Computed binder variants against a class I SAM-dependent methyltransferase

The target is a class I SAM-dependent methyltransferase from Eubacteriales; the sequence may be one domain of it.

Target sequence: MDLGCGESGYSRELSKRNAAVTAIDCSENSIAYSAKQAEVNGLQIQHYIRNSNDLYGIKNNTFDIVLCSMMLMDCEDFVGTIKEVVRVLKPSGKLFASVLHPCFDGNHDHGIVRQGVGINREVVVKNYFQPTEWEALLPNGTTSVIWRHRTIEDYVKTFIKSGLTIVDINEPRPTKEQAQISTTIAWLQKIPLFLFWELKK

Starting binder, a 74-residue minibinder: MRRFDPEDLKHTPAGRVMMAFYQLVSEGDPDNLEDLTKEELRDMFKVFVSVFFNPEQAEELFEIFLEFIPEYYS

Computed backbone of the complex, before any changes:
């Protein structure tokens, strides 16, 4: 299951590798686009328009794998979403998730301040335990979404209380070769922006 | 022109990665993008999104990202 799939690039790649894929998003337009791309590419992908906390009509213990890529920090009902993920996972099924790194999420007005220039830029973290929301902008400067700060404790306790075991975490960073592109990319070798989770039912 | 309406894109994995990249390179000041060439911005974007997307997807997403920056279309 590709939960919060959007235009479903992951779903199409998995389907090309002979996975049985179900793609779910709350946007009718995103699902319509995904269905057209699957048809054009000769791929069989099942689609649903659902809220992530209410996967009605999807049976318990159905999926070997659920993917939550860059969607959990957008969820108002995070706990409800994880409960639905656990419900639809088979016993010993896996959740793979990616989120903004809780230690370094936010912006200049909310939770973090970036100071200095180039490779020596520093991050000051403020009010880590305060529940903070901020507007994230598309590059058009007008379209926004509310992103929510959750602590590492909030993530871990929610996963454990919902019946998930943490198998692994990953803090991806650029390679040394990639860091040569700019001082901004090189700085990402020092400060992780993303946190990847591997969890098991 | 656009593959997605901005209101749909903002809730997708790709849209969220674009927002994270935009926040990184702009640092709250859109004028910081004016100091980057299109090729510099492309190279930075492709590295940034490579943890989520393959090279073909990254190139496609960069073209969508450019559609949201009016100074590259005027």
């Amino acid at each position: 299951m590709d939960l919060g799939c959007g235009e479903s690039g992951y779903s199409r790649e998995l389907s090309k590798r002979n996975a049985a894929v179900t793609a779910i998003d709350c946007s009718e337009n995103s699902i319509a686009y995904s269905a057209k791309q699957a048809e054009v590419n000769g791929l069989q992908i099942q689609h649903y328009i659902r809220n992530s906390n209410d996967l009605y009509g999807i049976k318990n213990n159905t999926f070997d794998i659920v993917l939550c890529s860059m969607m959990l920090m957008d969820c108002e009902d995070f706990v409800g979403t994880i409960k639905e993920v656990v419900r639809v996972l088979k016993p010993s099924g896996k959740l793979f998730a990616s989120v903004l790194h809780p230690c370094f999420d936010g912006n200049h007005d909310h939770g973090i301040v970036r100071q200095g220039v180039g490779i020596n830029r520093e991050v000051v973290v403020k009010n880590y335990f305060q529940p903070t929301e901020w507007e994230a902008l598309l590059p058009n400067g007008t379209t926004s979404v509310i992103w929510r700060h959750r602590t590492i404790e909030d993530y871990v306790k929610t996963f454990i209380k919902s019946g998930l075991t943490i198998v692994d975490i990953n803090e991806p960073r650029p390679t040394k070769e990639q860091a040569q592109i700019s001082t901004t990319i090189a700085w990402l070798q020092k400060i992780p922006l993303f946190l990847f989770w591997e969890l098991k039912k | 022109m656009r593959r997605f309406d901005p209101e749909d894109l903002k809730h997708t994995p790709a849209g969220r990665v674009m927002m994270a990249f935009y926040q990184l390179v702009s640092e709250g000041d859109p004028d910081n993008l004016e100091d980057l060439t299109k090729e510099e911005l492309r190279d930075m974007f492709k590295v940034f999104v490579s943890v989520f997307f393959n090279p073909e997807q990254a190139e496609e997403l960069f073209e969508i990202f450019l559609e949201f920056i009016p100074e590259y279309y005027s």

The structures and the binding outcomes described here all came from a structure prediction model; none was measured in the laboratory.

1. The first variant carried three swaps in the binder: A20L on helix 2, and D43M and F52Y on helix 4. It was a poorer predicted binder than the starting design, which remained the working design. Ala20 had packed on the target's Phe194, but Leu20 made only marginal contacts, near Leu100, Arg114 and Trp147. Met43 gained packing on Ile181. Tyr52 kept the contacts of Phe52 with Met70, Phe194 and Phe196, and added a hydrogen bond to the backbone of Val99. The larger Leu20 may have fitted poorly beside Phe194, though the three swaps were not separated.

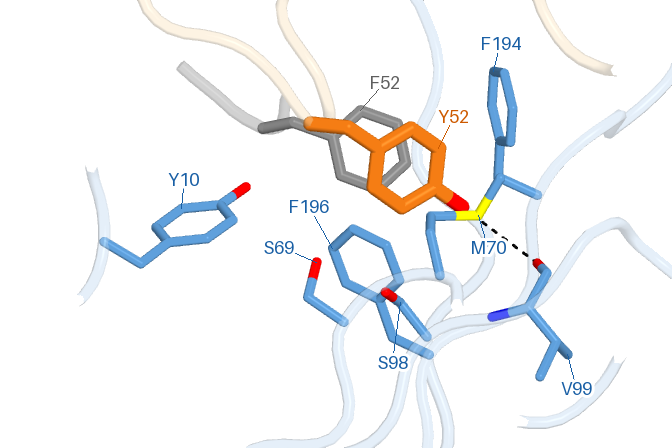
Close-up of F52Y, with the old side chain gray, the new one orange and target residues including Tyr10, Met70, Val99, Phe194 and Phe196 blue. Dashes in these pictures mark polar contacts in a single prediction; the text goes by what most predictions agree on, which may be fewer bonds.

2. The next variant combined H11K on helix 1, M19A on helix 2 and E27G in the loop after it. It was predicted to bind about as well as the working design, which was kept. His11 had hydrogen-bonded to the target's Asp74 and packed on Val145; Lys11 held no steady contact. Met19 had covered Ala136, Leu137, Leu138, Val145 and Trp147, whereas Ala19 reached only Val145. Gly27 gave up a salt bridge with Arg121. New hydrogen bonds from the binder's Asn54 to Glu13 and Gln57 to the backbone of Gly9 may have offset some of these losses.

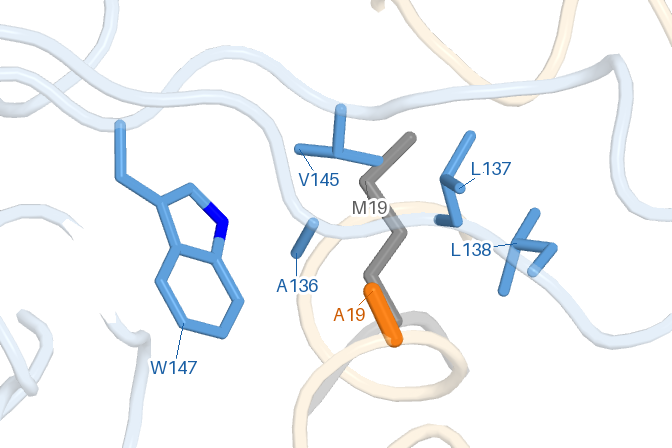
Close-up of M19A, with the target's Ala136, Leu137, Leu138, Val145 and Trp147.

3. Two swaps on helix 2 came next, R16K and M19I. Together they were predicted to strengthen binding, and both were carried into the working design. Arg16 had formed a salt bridge with the target's Asp74 and a hydrogen bond to the backbone of Met70. Lys16 kept both, while packing on fewer neighbors: Met70 and Trp147 remained, Met71 and Met73 did not. Ile19 still packed on Ala136, Leu137, Leu138 and Trp147, losing only Val145. Both replacements preserved the chemistry of the originals, but the contacts did not show why the pair should do better.

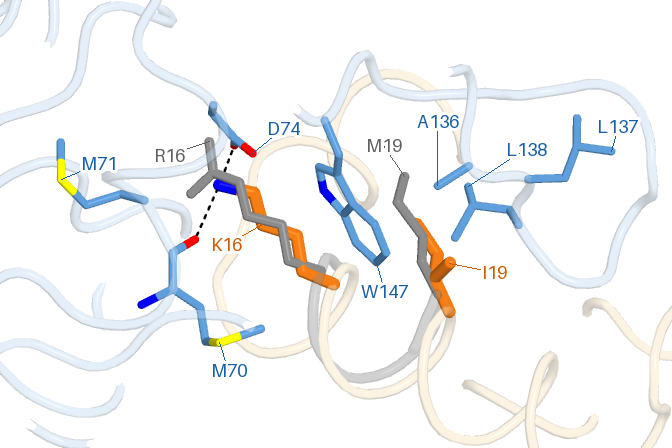
Close-up of R16K and M19I, with target residues including Met70, Asp74, Leu137, Leu138 and Trp147.

4. This variant carried R3K in the N-terminal loop, D8V on helix 1 and M44E on helix 4. It was a better predicted binder, and all three swaps joined the working design. Residue 3 made no steady contact before or after. Asp8 had met only the target's Asn29, through a hydrogen bond and packing; Val8 packed on Glu7, Asn29, Ser30 and Tyr33. Met44 had packed on Ser182, Thr184 and Ile185, while Glu44 hydrogen-bonded to Ser182 and kept its packing there and on Ile185. A plausible reading is that losing the charge at position 8 allowed closer packing against Tyr33, but the gain cannot be assigned to one swap.

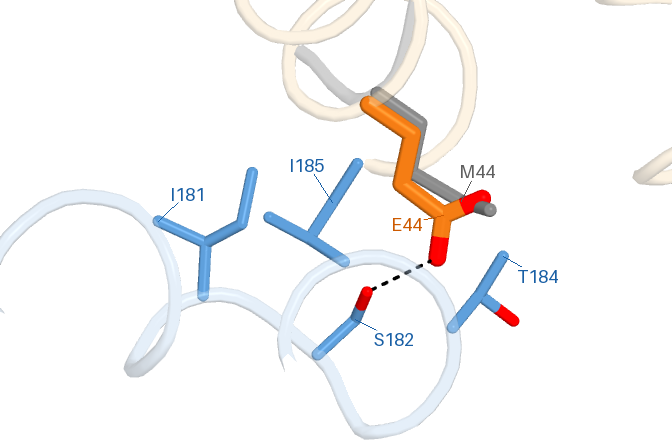
Close-up of M44E, with the target's Ile181, Ser182, Thr184 and Ile185.

5. H11Y on helix 1, K16G on helix 2 and Q57E on helix 5 were then tried together. The variant was predicted to bind worse, so the working design stood. Lys16 had held Asp74 of the target by a salt bridge and the backbone of Met70 by a hydrogen bond; Gly16, with no side chain to do either, made only marginal contact. Tyr11 packed on Val145, but the backbone hydrogen bond between His11 and Gly6 was gone, as was the packing on Ser27. Residue 57 had little contact in either form. Loss of the lysine's charge likely contributed.

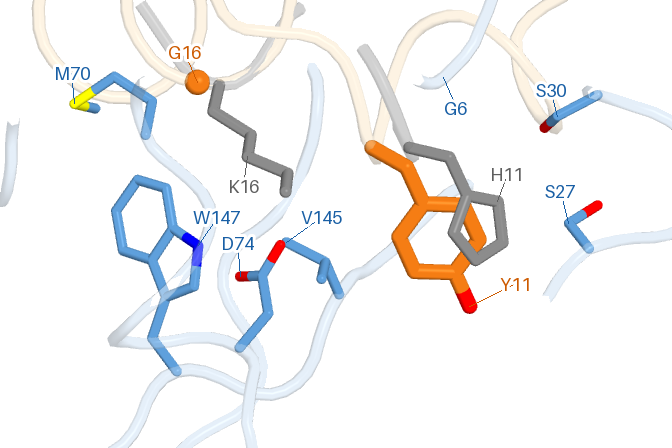
Close-up of H11Y and K16G, with target residues including Gly6, Ser27, Met70, Asp74 and Val145.

6. Another variant brought together E44Q on helix 4, F53R in the following loop and I69L near the C-terminus. It was predicted to weaken binding, and none of the swaps was kept. Gln44 retained the hydrogen bond to the target's Ser182 and the packing on Ser182 and Ile185. Arg53 still packed on Tyr10 and gained a salt bridge with the target's Glu7, and Leu69 stayed against Pro139. Elsewhere, the binder's Val8 lost its packing on Glu7 and Tyr33. The contacts at the swapped positions therefore did not explain the result, and the shift around Val8 is only a possible clue.

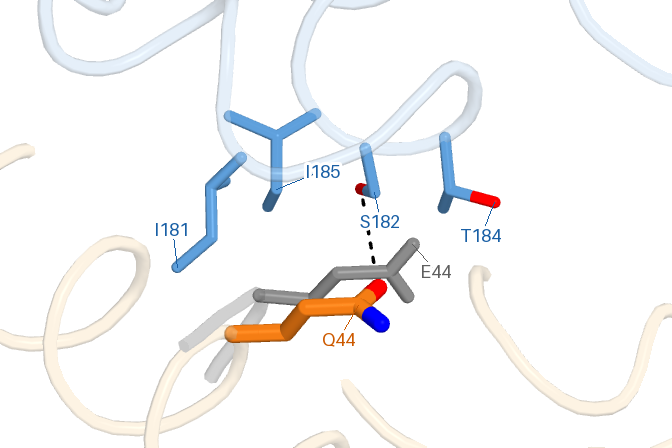
Close-up of E44Q, with the target's Ile181, Ser182, Thr184 and Ile185.

7. The following variant paired E27D, in the loop after helix 2, with V51P on helix 4. Its predicted binding was about level with that of the working design, which was left unchanged. Glu27 had formed a salt bridge with the target's Arg121; Asp27, one carbon shorter, barely approached it. Pro51 kept the packing of Val51 on Pro172 and added Phe196. A small nonpolar gain may have balanced the lost salt bridge, although neither swap was tested alone.

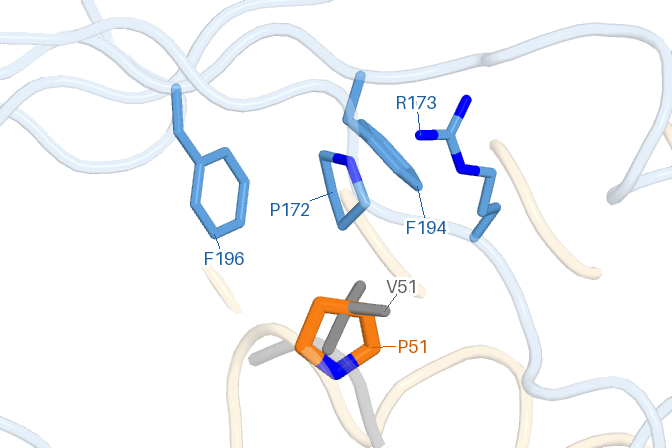
Close-up of V51P, with the target's Pro172, Arg173, Phe194 and Phe196.

8. E7L on helix 1, K16R on helix 2 and F53M in the loop after helix 4 made up the next variant. It was predicted to bind far worse, and the working design was retained. Arg16 kept the salt bridge with the target's Asp74 but lost the hydrogen bond to the backbone of Met70 and the packing on Trp147. Met53 still packed on Tyr10, and residue 7 of the binder had only marginal contacts to lose. Val8 again came away from the target's Glu7 and Tyr33. Since positive charge was preserved at position 16, charge alone cannot account for the drop.

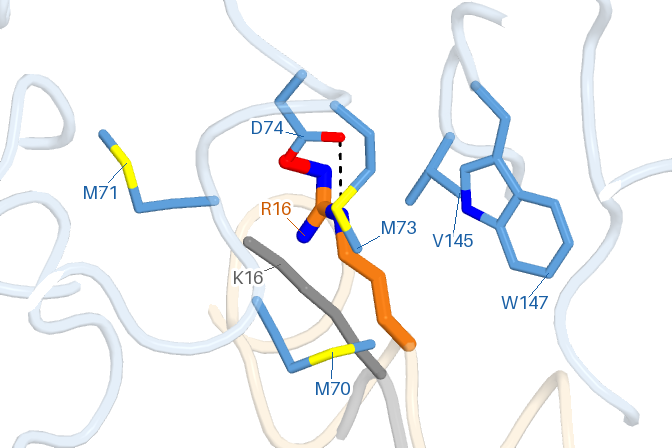
Close-up of K16R, with target residues including Met70, Met73, Asp74 and Trp147.

9. Here the swaps were K10A on helix 1, E34Y on helix 3 and V51P on helix 4. The variant was predicted to bind about equally well, and the working design did not change. Lys10 had packed on the target's Thr143 and Val145 and hydrogen-bonded to the backbone of Ser144; Ala10 packed only on Leu138. Residue 34 had no steady contact in either form. Pro51 once more packed on Pro172 and Phe196. The lysine's polar contact thus seemed to matter little, unless another swap compensated for its loss.

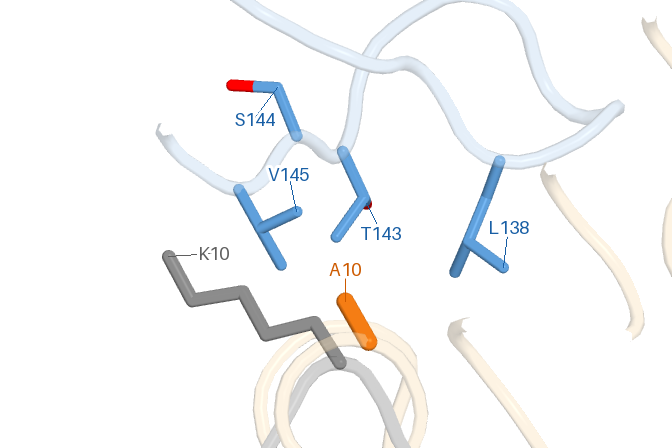
Close-up of K10A, with the target's Leu138, Thr143, Ser144 and Val145.

10. Four swaps entered together: T12S in the loop before helix 2, A20V on helix 2, V51P on helix 4 and Y72K near the C-terminus. The variant was predicted to bind better, and all four were carried forward. Ser12 kept the hydrogen bond to the backbone of the target's Glu7. Ala20 had packed only on Phe194, while Val20 also reached Trp147 and Leu193. Pro51 added Phe196 to its contact with Pro172, and residue 72 touched nothing steadily. Extra nonpolar surface at position 20 is a reasonable explanation, but the swaps were not isolated.

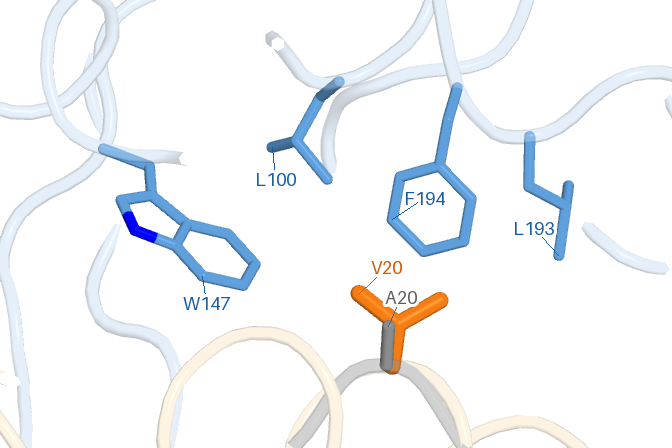
Close-up of A20V, with the target's Leu100, Trp147, Leu193 and Phe194.

11. K16R and I19H on helix 2 were joined by E44A on helix 4. This was a far poorer predicted binder, so the working design remained in place. Arg16 reproduced every contact of Lys16, including the salt bridge with the target's Asp74. His19 still packed on Ala136, Leu138 and Trp147 but lost Leu137. Ala44 kept Ile185 and lost the hydrogen bond to Ser182. The more polar histidine probably suited this largely nonpolar patch less well than isoleucine, though the other swaps may have shared in the effect.

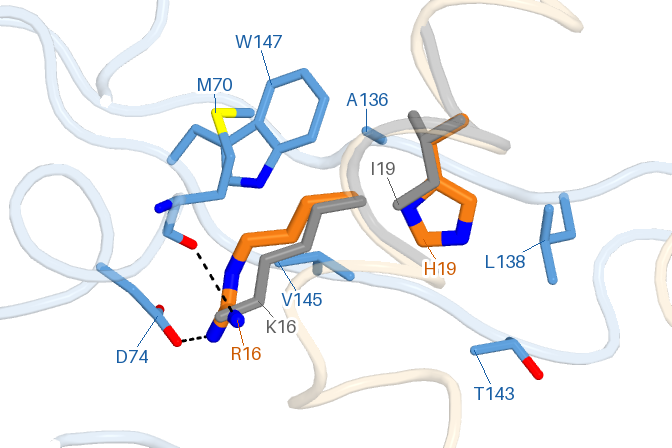
Close-up of K16R and I19H, with target residues including Met70, Asp74, Ala136, Leu138 and Trp147.

12. The next set was R2W in the N-terminal loop, S12T before helix 2, G15R on helix 2 and N54L after helix 4. It was predicted to bind worse, and the working design was kept. Thr12 packed on the target's Glu7 but no longer hydrogen-bonded to its backbone. Arg15 gained a hydrogen bond to the backbone of Thr143. Residues 2 and 54 made little or no contact. Meanwhile the binder's Phe4 lost Glu7 and Tyr33, and Pro6 lost Thr143. The bulk of Arg15 may have disturbed this end of the binder, which would outweigh its one new bond.

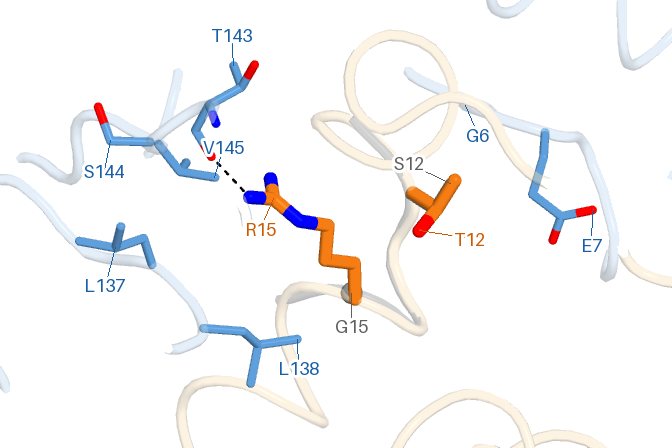
Close-up of S12T and G15R, with target residues including Gly6, Glu7, Leu138, Thr143 and Ser144.

13. Three helix 4 swaps followed: E44I, F48L and F52K. Together they were predicted to weaken binding, and the working design was unchanged. Ile44 packed on the target's Thr184 and Ile185 but lost the hydrogen bond to Ser182. Phe48 had packed on Leu188, Leu193 and Phe194; Leu48 kept only Phe194. Lys52 gained hydrogen bonds to Tyr10, Ser69 and Ser98 but lost its packing on Phe194. Replacing two aromatic rings with less suitable side chains on a greasy surface likely cost more than the new polar contacts returned.

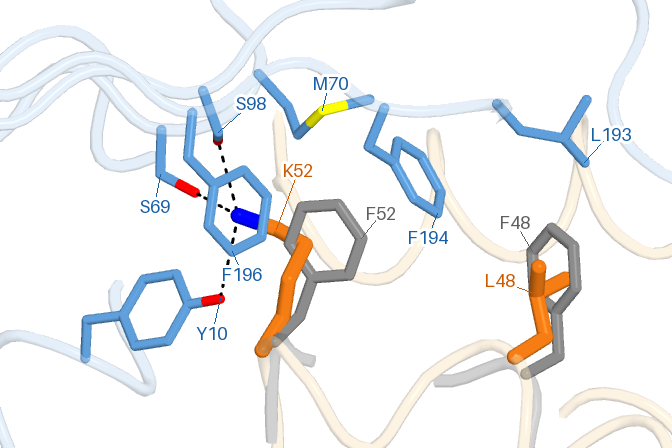
Close-up of F52K and F48L, with target residues including Tyr10, Ser69, Ser98, Leu193 and Phe194.

14. V8A on helix 1, I19E and Y22V on helix 2, and P51S on helix 4 were combined next. The variant was predicted to bind far worse, and none was adopted. Val8 had packed on the target's Glu7, Asn29, Ser30 and Tyr33; Ala8 barely met Ser27 and Ser30. Glu19 kept Ala136 and Leu138 but lost Leu137 and Trp147. Val22 still packed on Pro139, and Ser51 held both contacts of Pro51. A negative charge at position 19, among nonpolar neighbors, was probably unfavorable, and the shortened residue 8 may have added to the loss.

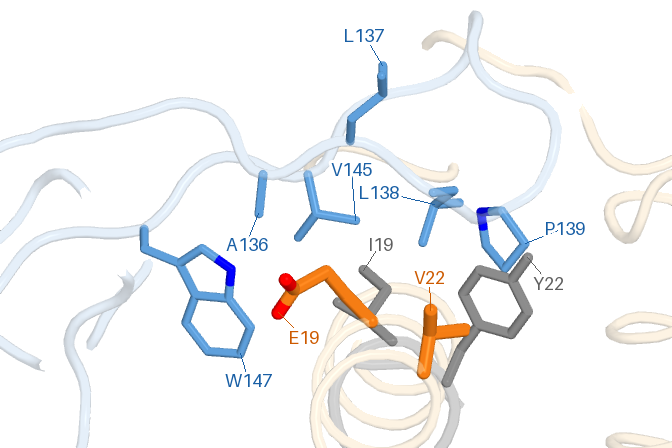
Close-up of I19E and Y22V, with target residues including Ala136, Leu137, Leu138, Pro139 and Trp147.

15. This variant contained E7D and L9F on helix 1, S12V in the next loop and E44L on helix 4. It was predicted to bind far worse, leaving the working design as it was. Phe9 only grazed the target's Leu138, on which Leu9 had packed. Val12 packed on Gly6 and Glu7 but could not make the serine's hydrogen bond to the backbone of Glu7. Leu44 likewise lost the bond to Ser182, keeping Ile185. Two polar side chains had become nonpolar where each had a hydrogen bond, a likely but unproven part of the cause.

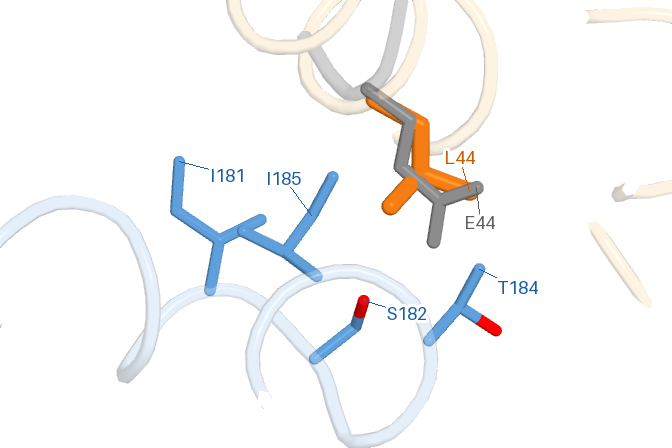
Close-up of E44L, with the target's Ile181, Ser182, Thr184 and Ile185.

16. I19A on helix 2, E27K in the loop after it and F53Y after helix 4 formed another variant. It was a poorer predicted binder, and the working design was not altered. Ile19 had packed on the target's Ala136, Leu137, Leu138 and Trp147; Ala19 kept only Leu138. Lys27 lost the salt bridge with Arg121, as expected for two positive charges, and Tyr53 still packed on Tyr10. The smaller side chain at position 19 left much of the nonpolar patch uncovered, which may explain part of the decline.

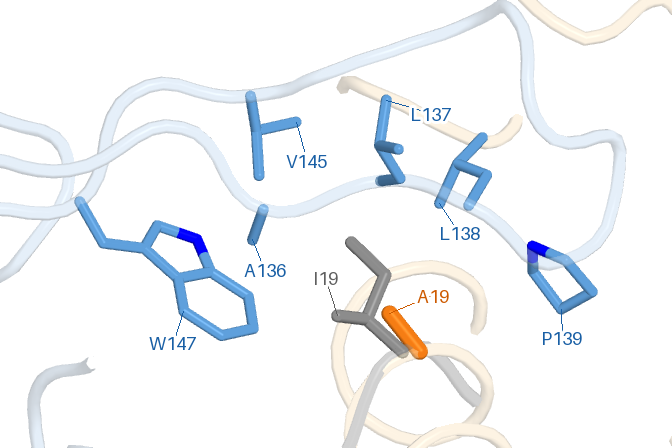
Close-up of I19A, with target residues including Ala136, Leu137, Leu138, Val145 and Trp147.

The best design overall was the one established by T12S, A20V, V51P and Y72K, on top of R3K, D8V, R16K, M19I and M44E. It was predicted to bind far better than the starting design.

Final binder: MRKFDPEVLKHSPAGKVMIVFYQLVSEGDPDNLEDLTKEELRDEFKVFVSPFFNPEQAEELFEIFLEFIPEKYS

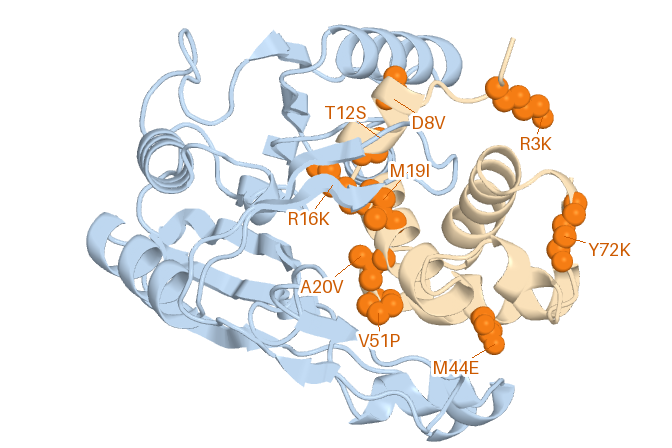
The whole final complex, with the target pale blue, the binder pale orange and the side chains that differ from the start shown as orange spheres.

What this target wants from a binder, as far as the predictions show, is a nonpolar core with a few well-placed polar contacts. Helix 2 carries much of it. At position 19 they favor isoleucine against Ala136, Leu137, Leu138 and Trp147; histidine and glutamate appeared in far weaker variants, and alanine gave mixed results. At position 20, valine seems to suit the surface near Trp147, Leu193 and Phe194 better than leucine. Lysine is favored at position 16, beside Asp74 and the backbone of Met70. Arginine can make the same contacts, yet both variants that restored it fell far behind, for reasons the contacts leave open.

On helix 4, the predictions favor keeping Phe48 and Phe52 against Leu188, Leu193, Phe194 and Phe196. Glutamate at position 44, near Ser182, was in the better variants; glutamine, alanine, isoleucine and leucine all came in weaker ones. Since glutamine kept the hydrogen bond, that bond is not the whole story. Proline is well tolerated at position 51, near Pro172.

At the N-terminal end, valine at position 8 is favored over aspartate or alanine beside Glu7 and Tyr33, and a small hydroxyl residue at position 12 can bond to the backbone of Glu7. The salt bridge with Arg121 looks dispensable, since two variants without it held level, but a lysine facing that arginine is best avoided. Most swaps were tested in groups, so these preferences are leads to test singly, not settled rules.